Interviewer: The target is a gamma-glutamylcyclotransferase family protein from Cytophagales: MSEYLFTYGTLMKGFDNPFARILQDASEYAGDGHFPGLLYLVSWYPGAVYLEQNPSKVYGEIYKLSEQKELLKQLDEYEDVFEDEKESLYLRKVVPVTRTDGKIIHCWAYLYNQQVHDLPVIPEGDFKKISL

The starting design is a 93-residue minibinder: NDDDGSEAGKARRKLQELAAKYLALVRKLRQADKDLHDAVKATDSLEEPERRFDGRAERVRALIAAAPDFADAEGFVLSISYLAFELKVAQSQ

Where do they meet?

Designer: Mostly along the binder's first helix, which runs from the target's hydrophobic Pro18 and Phe19 past its aromatic Tyr78 and Trp44 and acidic Asp80. All structures and binding effects here are predicted rather than measured. Each candidate is built from and compared with the reference, the best design so far.

Interviewer: What does L23H/L29I/F70L do?

Designer: In the first helix, Leu23 touches target Phe19 and Glu77, and Leu29 target Trp44; the binder's loop residue Phe70 has no steady partner. The combination is predicted to be severely damaging. His23 adds target Tyr78, but the binder shifts and its Arg27 loses a backbone hydrogen bond. Polar histidine may suit this hydrophobic spot poorly.

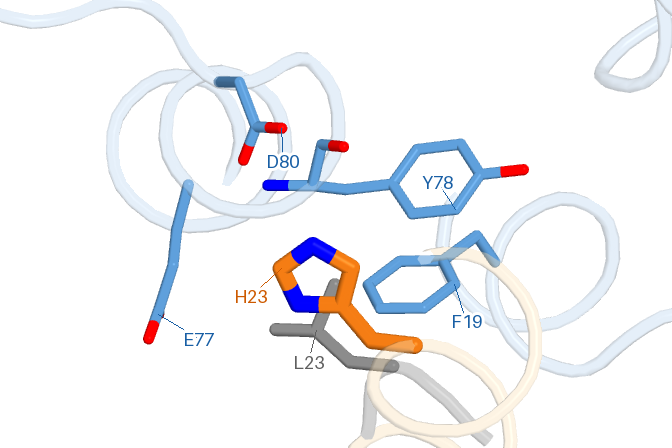
L23H beside target Phe19, Glu77 and Tyr78, with the old side chain gray, the new orange and target residues blue. In every panel, a dashed line is a polar contact in that particular model; the description keeps to bonds found in a majority of the models.

Interviewer: And L15V/Y22W/D33E/A57M?

Designer: Binder Leu15 and Tyr22 cover the patch around target Pro18, Asp33 hydrogen-bonds to target Ser43, and second-helix Ala57 lacks a partner. Heavy damage is predicted, with no reliable placement on the target. Tryptophan could be too bulky, though no change is isolated.

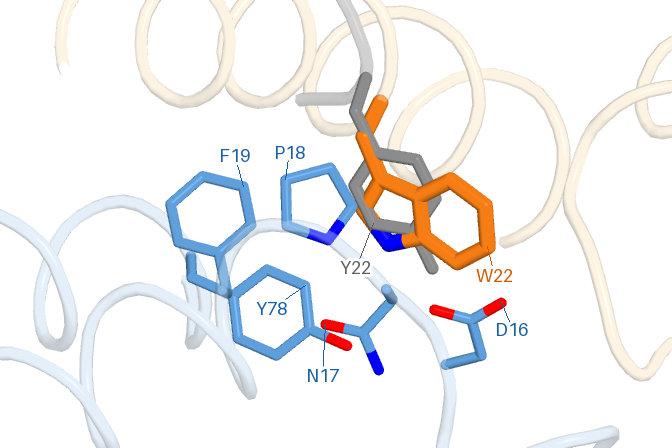
Y22W beside target Asn17, Pro18, Phe19 and Tyr78.

Interviewer: What about L15K/R27I/R30P/F70E?

Designer: Besides Leu15 and Phe70, this replaces both binder arginines that form salt bridges with target Asp80. It is predicted to be very damaging. No credible complex emerges, plausibly because the charge pairs vanish and proline disrupts the helix.

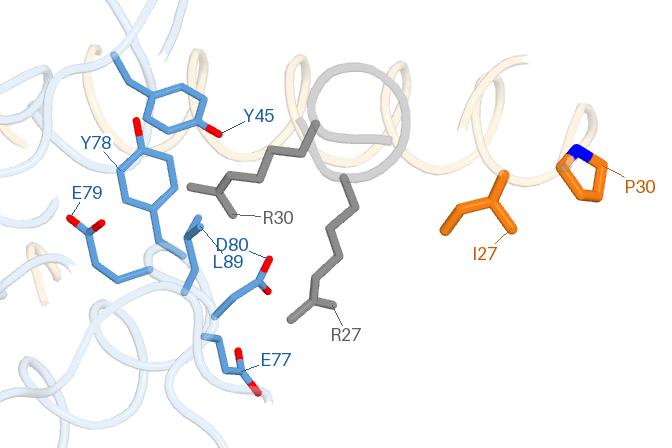
R30P/R27I overlaid on the earlier pose, near target Glu77, Tyr78 and Asp80.

Interviewer: How does L23F/R30M/D69V fare?

Designer: Binder Arg30 also lies against target Tyr45 and Leu89 and hydrogen-bonds to the Tyr78 backbone. Binder Leu23 meets target Phe19, while loop residue Asp69 has no steady contact. The prediction is again severely damaging, and the binding mode is uncertain. Methionine might mimic arginine's hydrocarbon stem, but cannot replace its charged tip.

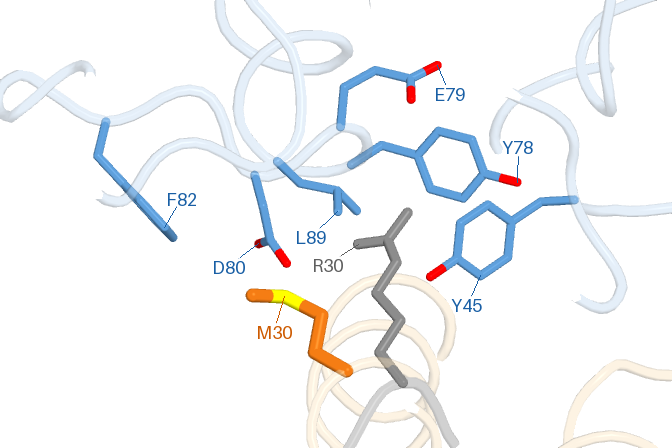
R30M overlaid on the earlier pose, near target Tyr45, Asp80 and Leu89.

Interviewer: And L23K/R30V/D69R, at the same positions?

Designer: The same contacts around target Phe19 and Asp80 are involved, and this too is predicted to be highly damaging. The binder finds no dependable position. Valine probably cannot reach the acid, and lysine brings charge to a hydrophobic contact.

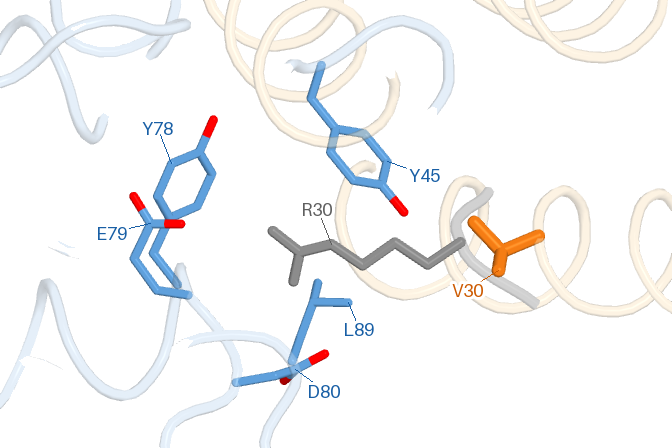
R30V overlaid on the earlier pose, near target Tyr45, Tyr78 and Asp80.

Interviewer: What happens with V40L/S45D/P49K/F85Y?

Designer: These binder positions span all three helices and a loop, and none steadily touches the target. The set is predicted to be advantageous and becomes the reference. Tyr85 grazes target Leu41, and the binder shifts, bringing its Phe76 against target Trp44. That third-helix contact may help, but which change produces it is unclear.

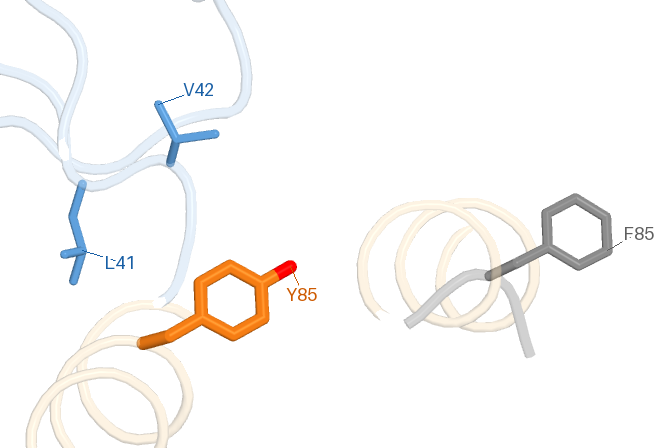
F85Y near target Leu41 and Val42, with the old binder overlaid on the new pose.

Interviewer: What about L15T/Y22I?

Designer: Binder Leu15 touches target Pro18, Arg21 and Ile22; binder Tyr22 spans target Asn17, Pro18, Phe19 and Tyr78. The pair is predicted to be strongly damaging. In a shifted pose, threonine keeps leucine's partners, but isoleucine reaches only target Pro18, suggesting that the broad ring matters.

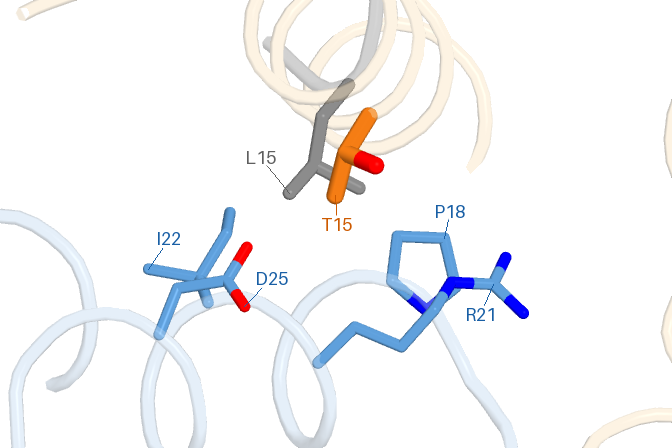
L15T beside target Pro18, Arg21 and Ile22.

Interviewer: And V77P/K88R?

Designer: In the third helix, Val77 brushes target Trp44 and Lys88 has no steady partner. This is predicted to be damaging. Neither replacement engages the target, and binder Phe70 and Phe76 lose their contacts with target Pro18 and Trp44, respectively. Proline may distort the helix.

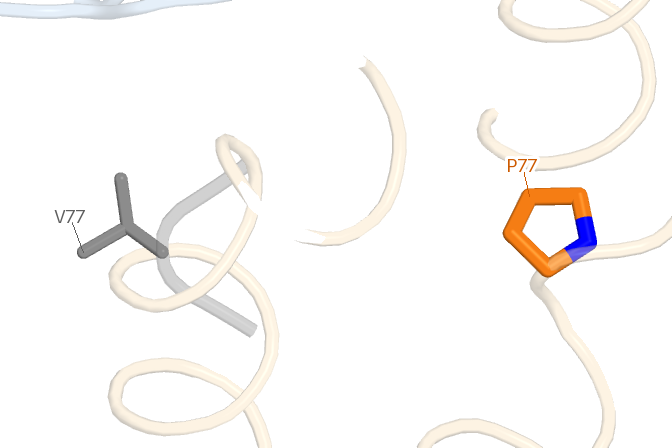
V77P, with the old binder overlaid on the new pose and no target residue near enough to draw.

Interviewer: How about R27L/L29V?

Designer: Binder Arg27 bonds to the target's Glu77 backbone and Asp80, while Leu29 rests on target Trp44. The changes are predicted to be tolerated, without a gain, so the reference stays. Valine keeps the tryptophan contact and leucine merely skims the aspartate, so this arginine's bonds appear dispensable.

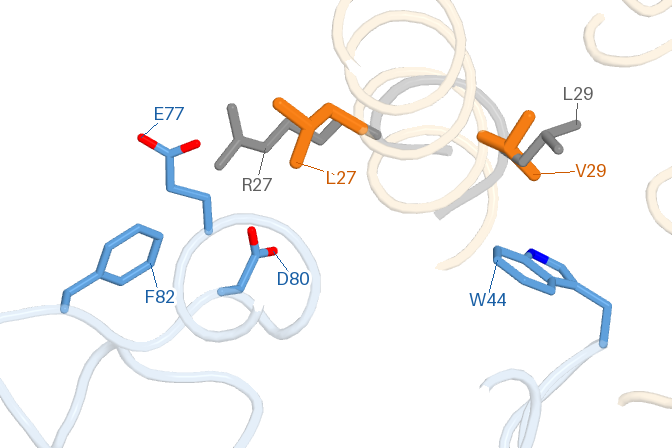
R27L/L29V beside target Trp44, Glu77 and Asp80.

Interviewer: What does R27E/L40V/L87E do?

Designer: It reverses a charge facing target Asp80 and replaces two binder leucines without steady contacts, restoring Val40. The prediction is advantageous, and all three carry forward. Binder Glu87 meets target Pro120, and the pose shifts so that Phe76 gains target Thr10 and Phe15. That packing may outweigh the like charges now adjacent: binder Glu27 by target Asp80, and binder Asp72 by target Asp16.

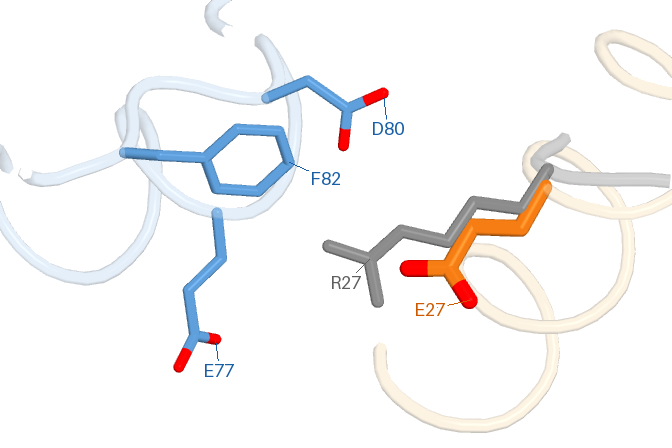
R27E beside target Glu77, Asp80 and Phe82.

Interviewer: And L15I/R30V?

Designer: Binder Leu15 sits by target Pro18, and Arg30 bridges to target Asp80. Replacing them is predicted to be severely damaging, leaving no convincing complex. Every candidate lacking Arg30 behaves this way, which suggests an anchor, although it never changes alone.

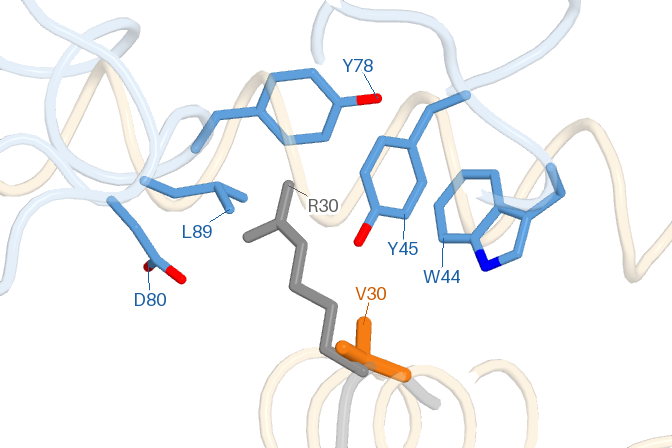
R30V overlaid on the earlier pose, near target Tyr45, Asp80 and Leu89.

Interviewer: What about Y22R/F76V?

Designer: Binder Tyr22 covers the target's Phe19 patch; binder Phe76 touches target Thr10, Phe15, Trp44, Phe127 and Ser131. The predicted effect is very damaging, with no trustworthy pose. Probably neither a flexible cation nor a small branched residue replaces an aromatic face.

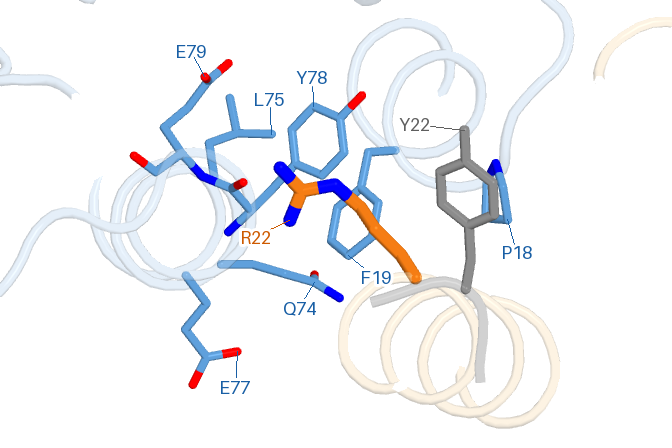
Y22R overlaid on the earlier pose, near target Pro18, Phe19 and Tyr78.

Interviewer: How does A8D/E27R/R51E/E87L fare?

Designer: Binder Ala8 and Arg51, in the first and second helices, lack steady contacts; Glu27 faces target Asp80 and Glu87 touches target Pro120. The set is predicted to be highly damaging. Arg27 recovers its bonds, but Leu87 disengages, and the shifted binder loses contacts through Phe70 and Phe76. A restored salt bridge apparently cannot offset the rest.

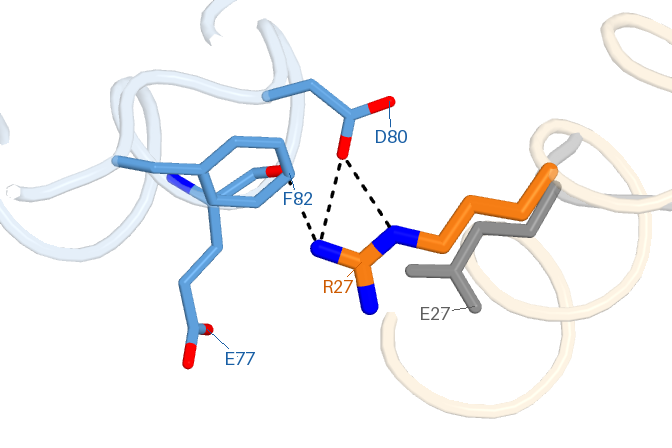
E27R beside target Glu77, Asp80 and Phe82.

Interviewer: And Q16A/L29A?

Designer: In the first helix, Gln16 hydrogen-bonds to target Gln74 and Leu29 leans on target Trp44. Trimming both is predicted to be strongly damaging. The bond disappears, Ala29 hardly reaches the tryptophan, and binder Phe76 slips off target Thr10 and Phe15. The longer side chains may steady the overall orientation.

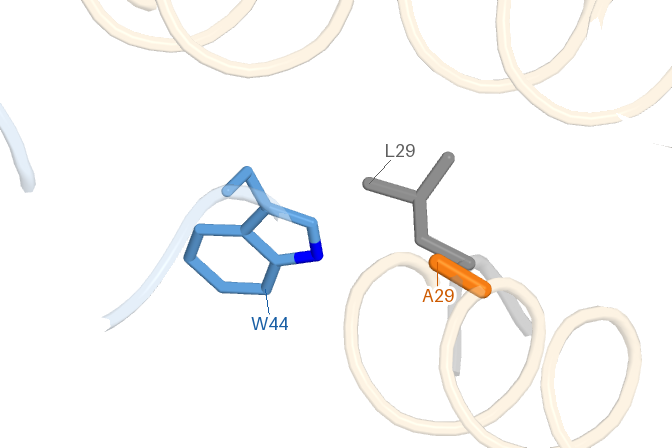
L29A beside target Trp44.

Interviewer: What happens with F70I/F76Y?

Designer: Binder Phe70 touches target Pro18, and Phe76 sits among target Phe15, Trp44 and Phe127. Severe damage is predicted. Neither replacement holds a contact, and binder Leu83 and Ala84 leave target Leu41. Tyrosine's hydroxyl may be hard to accommodate among those rings, though the loop change could also contribute.

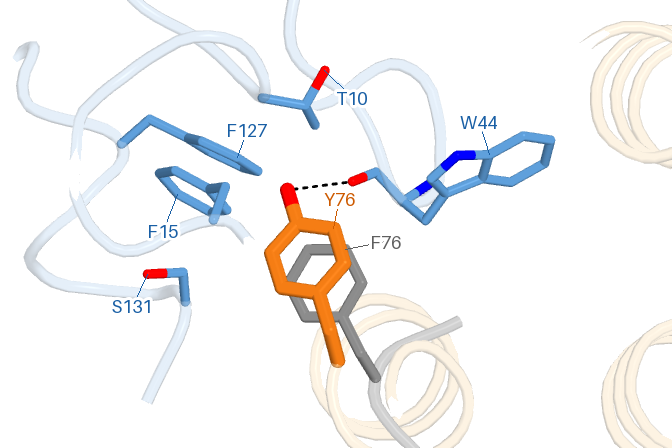
F76Y with target Thr10, Phe15, Trp44, Phe127 and Ser131.

Interviewer: How about E27R/R56Y?

Designer: Binder Glu27 lies near target Asp80, and second-helix Arg56 grazes target Ser43 and Trp44. This pair is predicted to be advantageous and becomes the reference. Tyr56 stays peripheral, Arg27 regains its salt bridge and backbone bond, and binder Asp33 adds a hydrogen bond to target Trp44. Exchanging repulsion for attraction probably helps when the third helix keeps its contacts, though the tyrosine may share the credit.

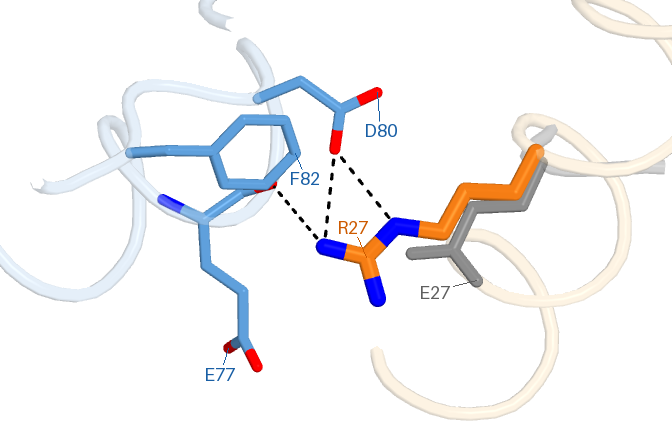
E27R beside target Glu77, Asp80 and Phe82.

Interviewer: And Q16H/L29Y/I80K/A84L?

Designer: Binder Gln16 and Leu29 meet target Gln74 and Trp44. In the third helix, Ile80 touches target Trp44 and Ser131, and Ala84 target Leu41 and Ser43. The candidate is predicted to be very damaging. His16 keeps its hydrogen bond, but Tyr29 only skims the tryptophan, Lys80 loses target Ser131, and Leu84 moves to target Pro120. Hydrogen bonds to target Val42 and Trp44 also go, perhaps because added bulk and charge spoil the fit against that loop.

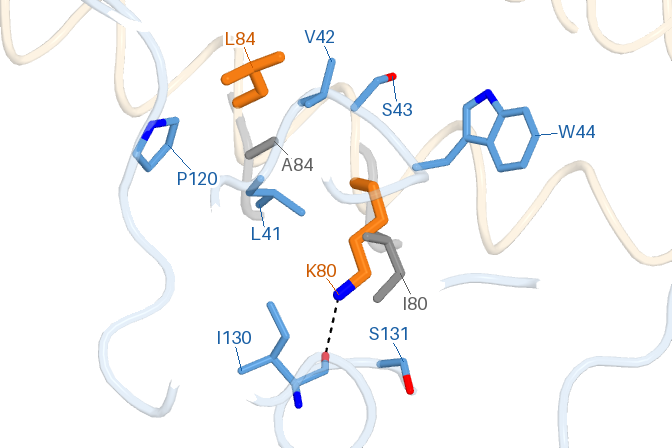
I80K/A84L near target Leu41, Trp44, Pro120 and Ser131.

Interviewer: What does I80F/S81L do?

Designer: Binder Ile80 has those same partners, and Ser81 lightly touches target Ser43 and Trp44. The prediction is damaging. Phe80 reaches further, including target Phe127 and Ile130, but binder Phe76 and Leu83 respectively lose those partners, and Leu81 holds no contact. The larger ring seems to compete with its neighbours.

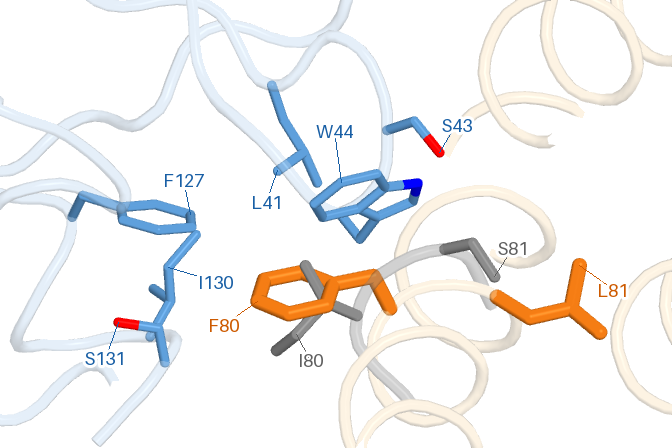
I80F/S81L near target Trp44, Phe127 and Ile130.

Interviewer: What about G55E/K88M/Q91R?

Designer: Second-helix Gly55 has no partner. Binder Lys88 and Gln91 touch target Pro120, and the lysine hydrogen-bonds to the target's Val42 backbone. The changes are predicted to be tolerated, leaving the reference in place. Met88 gives up that bond while Arg91 makes one to the target's His117 backbone, possibly an even trade.

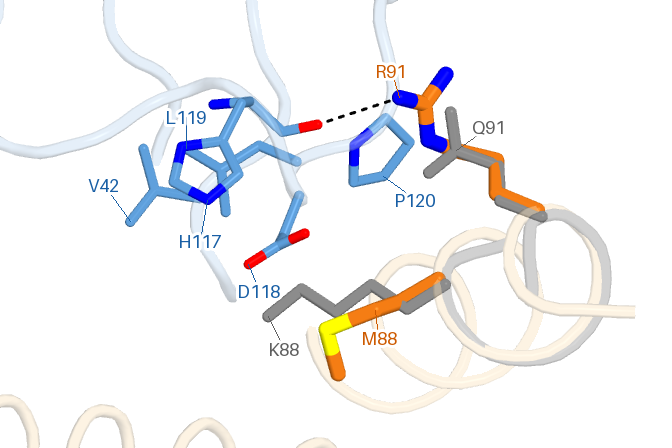
Q91R/K88M near target Val42, His117 and Pro120.

Interviewer: Which design is best overall?

Designer: The reference reached with E27R/R56Y, predicted to be far better than the start. Positions 27 and 40 have reverted, leaving S45D/P49K/R56Y/F85Y/L87E: NDDDGSEAGKARRKLQELAAKYLALVRKLRQADKDLHDAVKATDDLEEKERRFDGYAERVRALIAAAPDFADAEGFVLSISYLAYEEKVAQSQ

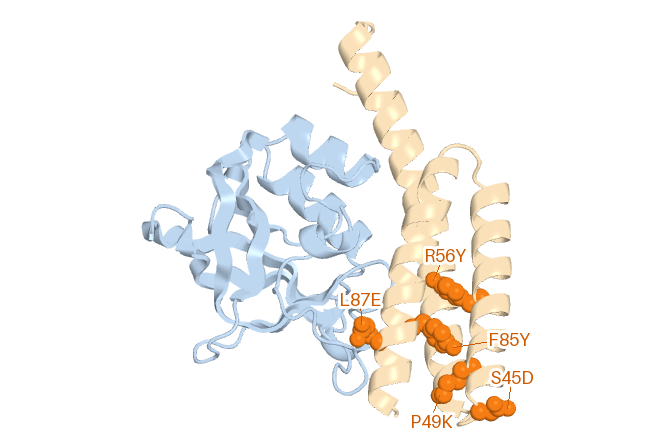
The final complex, with the target pale blue, the binder pale orange and side chains that differ from the start as orange spheres.

Interviewer: So what does this target want from a binder?

Designer: The predictions favor two helices gripping target Trp44, though grouped changes make each residue's role an inference. On the binder's first helix, they favor aromatic Tyr22 with hydrophobic Leu15 and Leu23 at the target's Pro18 and Phe19 patch, and a medium aliphatic residue at 29. Polar support comes from binder Gln16, Asp33 and especially Arg30, which reaches target Asp80; Arg27 looks useful but replaceable.

On the third helix, they favor Phe76 among the target's aromatic rings, moderate-sized Ile80, small Ala84, and long side chains such as Glu87 against target Pro120. They disfavor helical prolines, loss of the central rings or Arg30, and extra bulk that gains contacts at its neighbours' expense.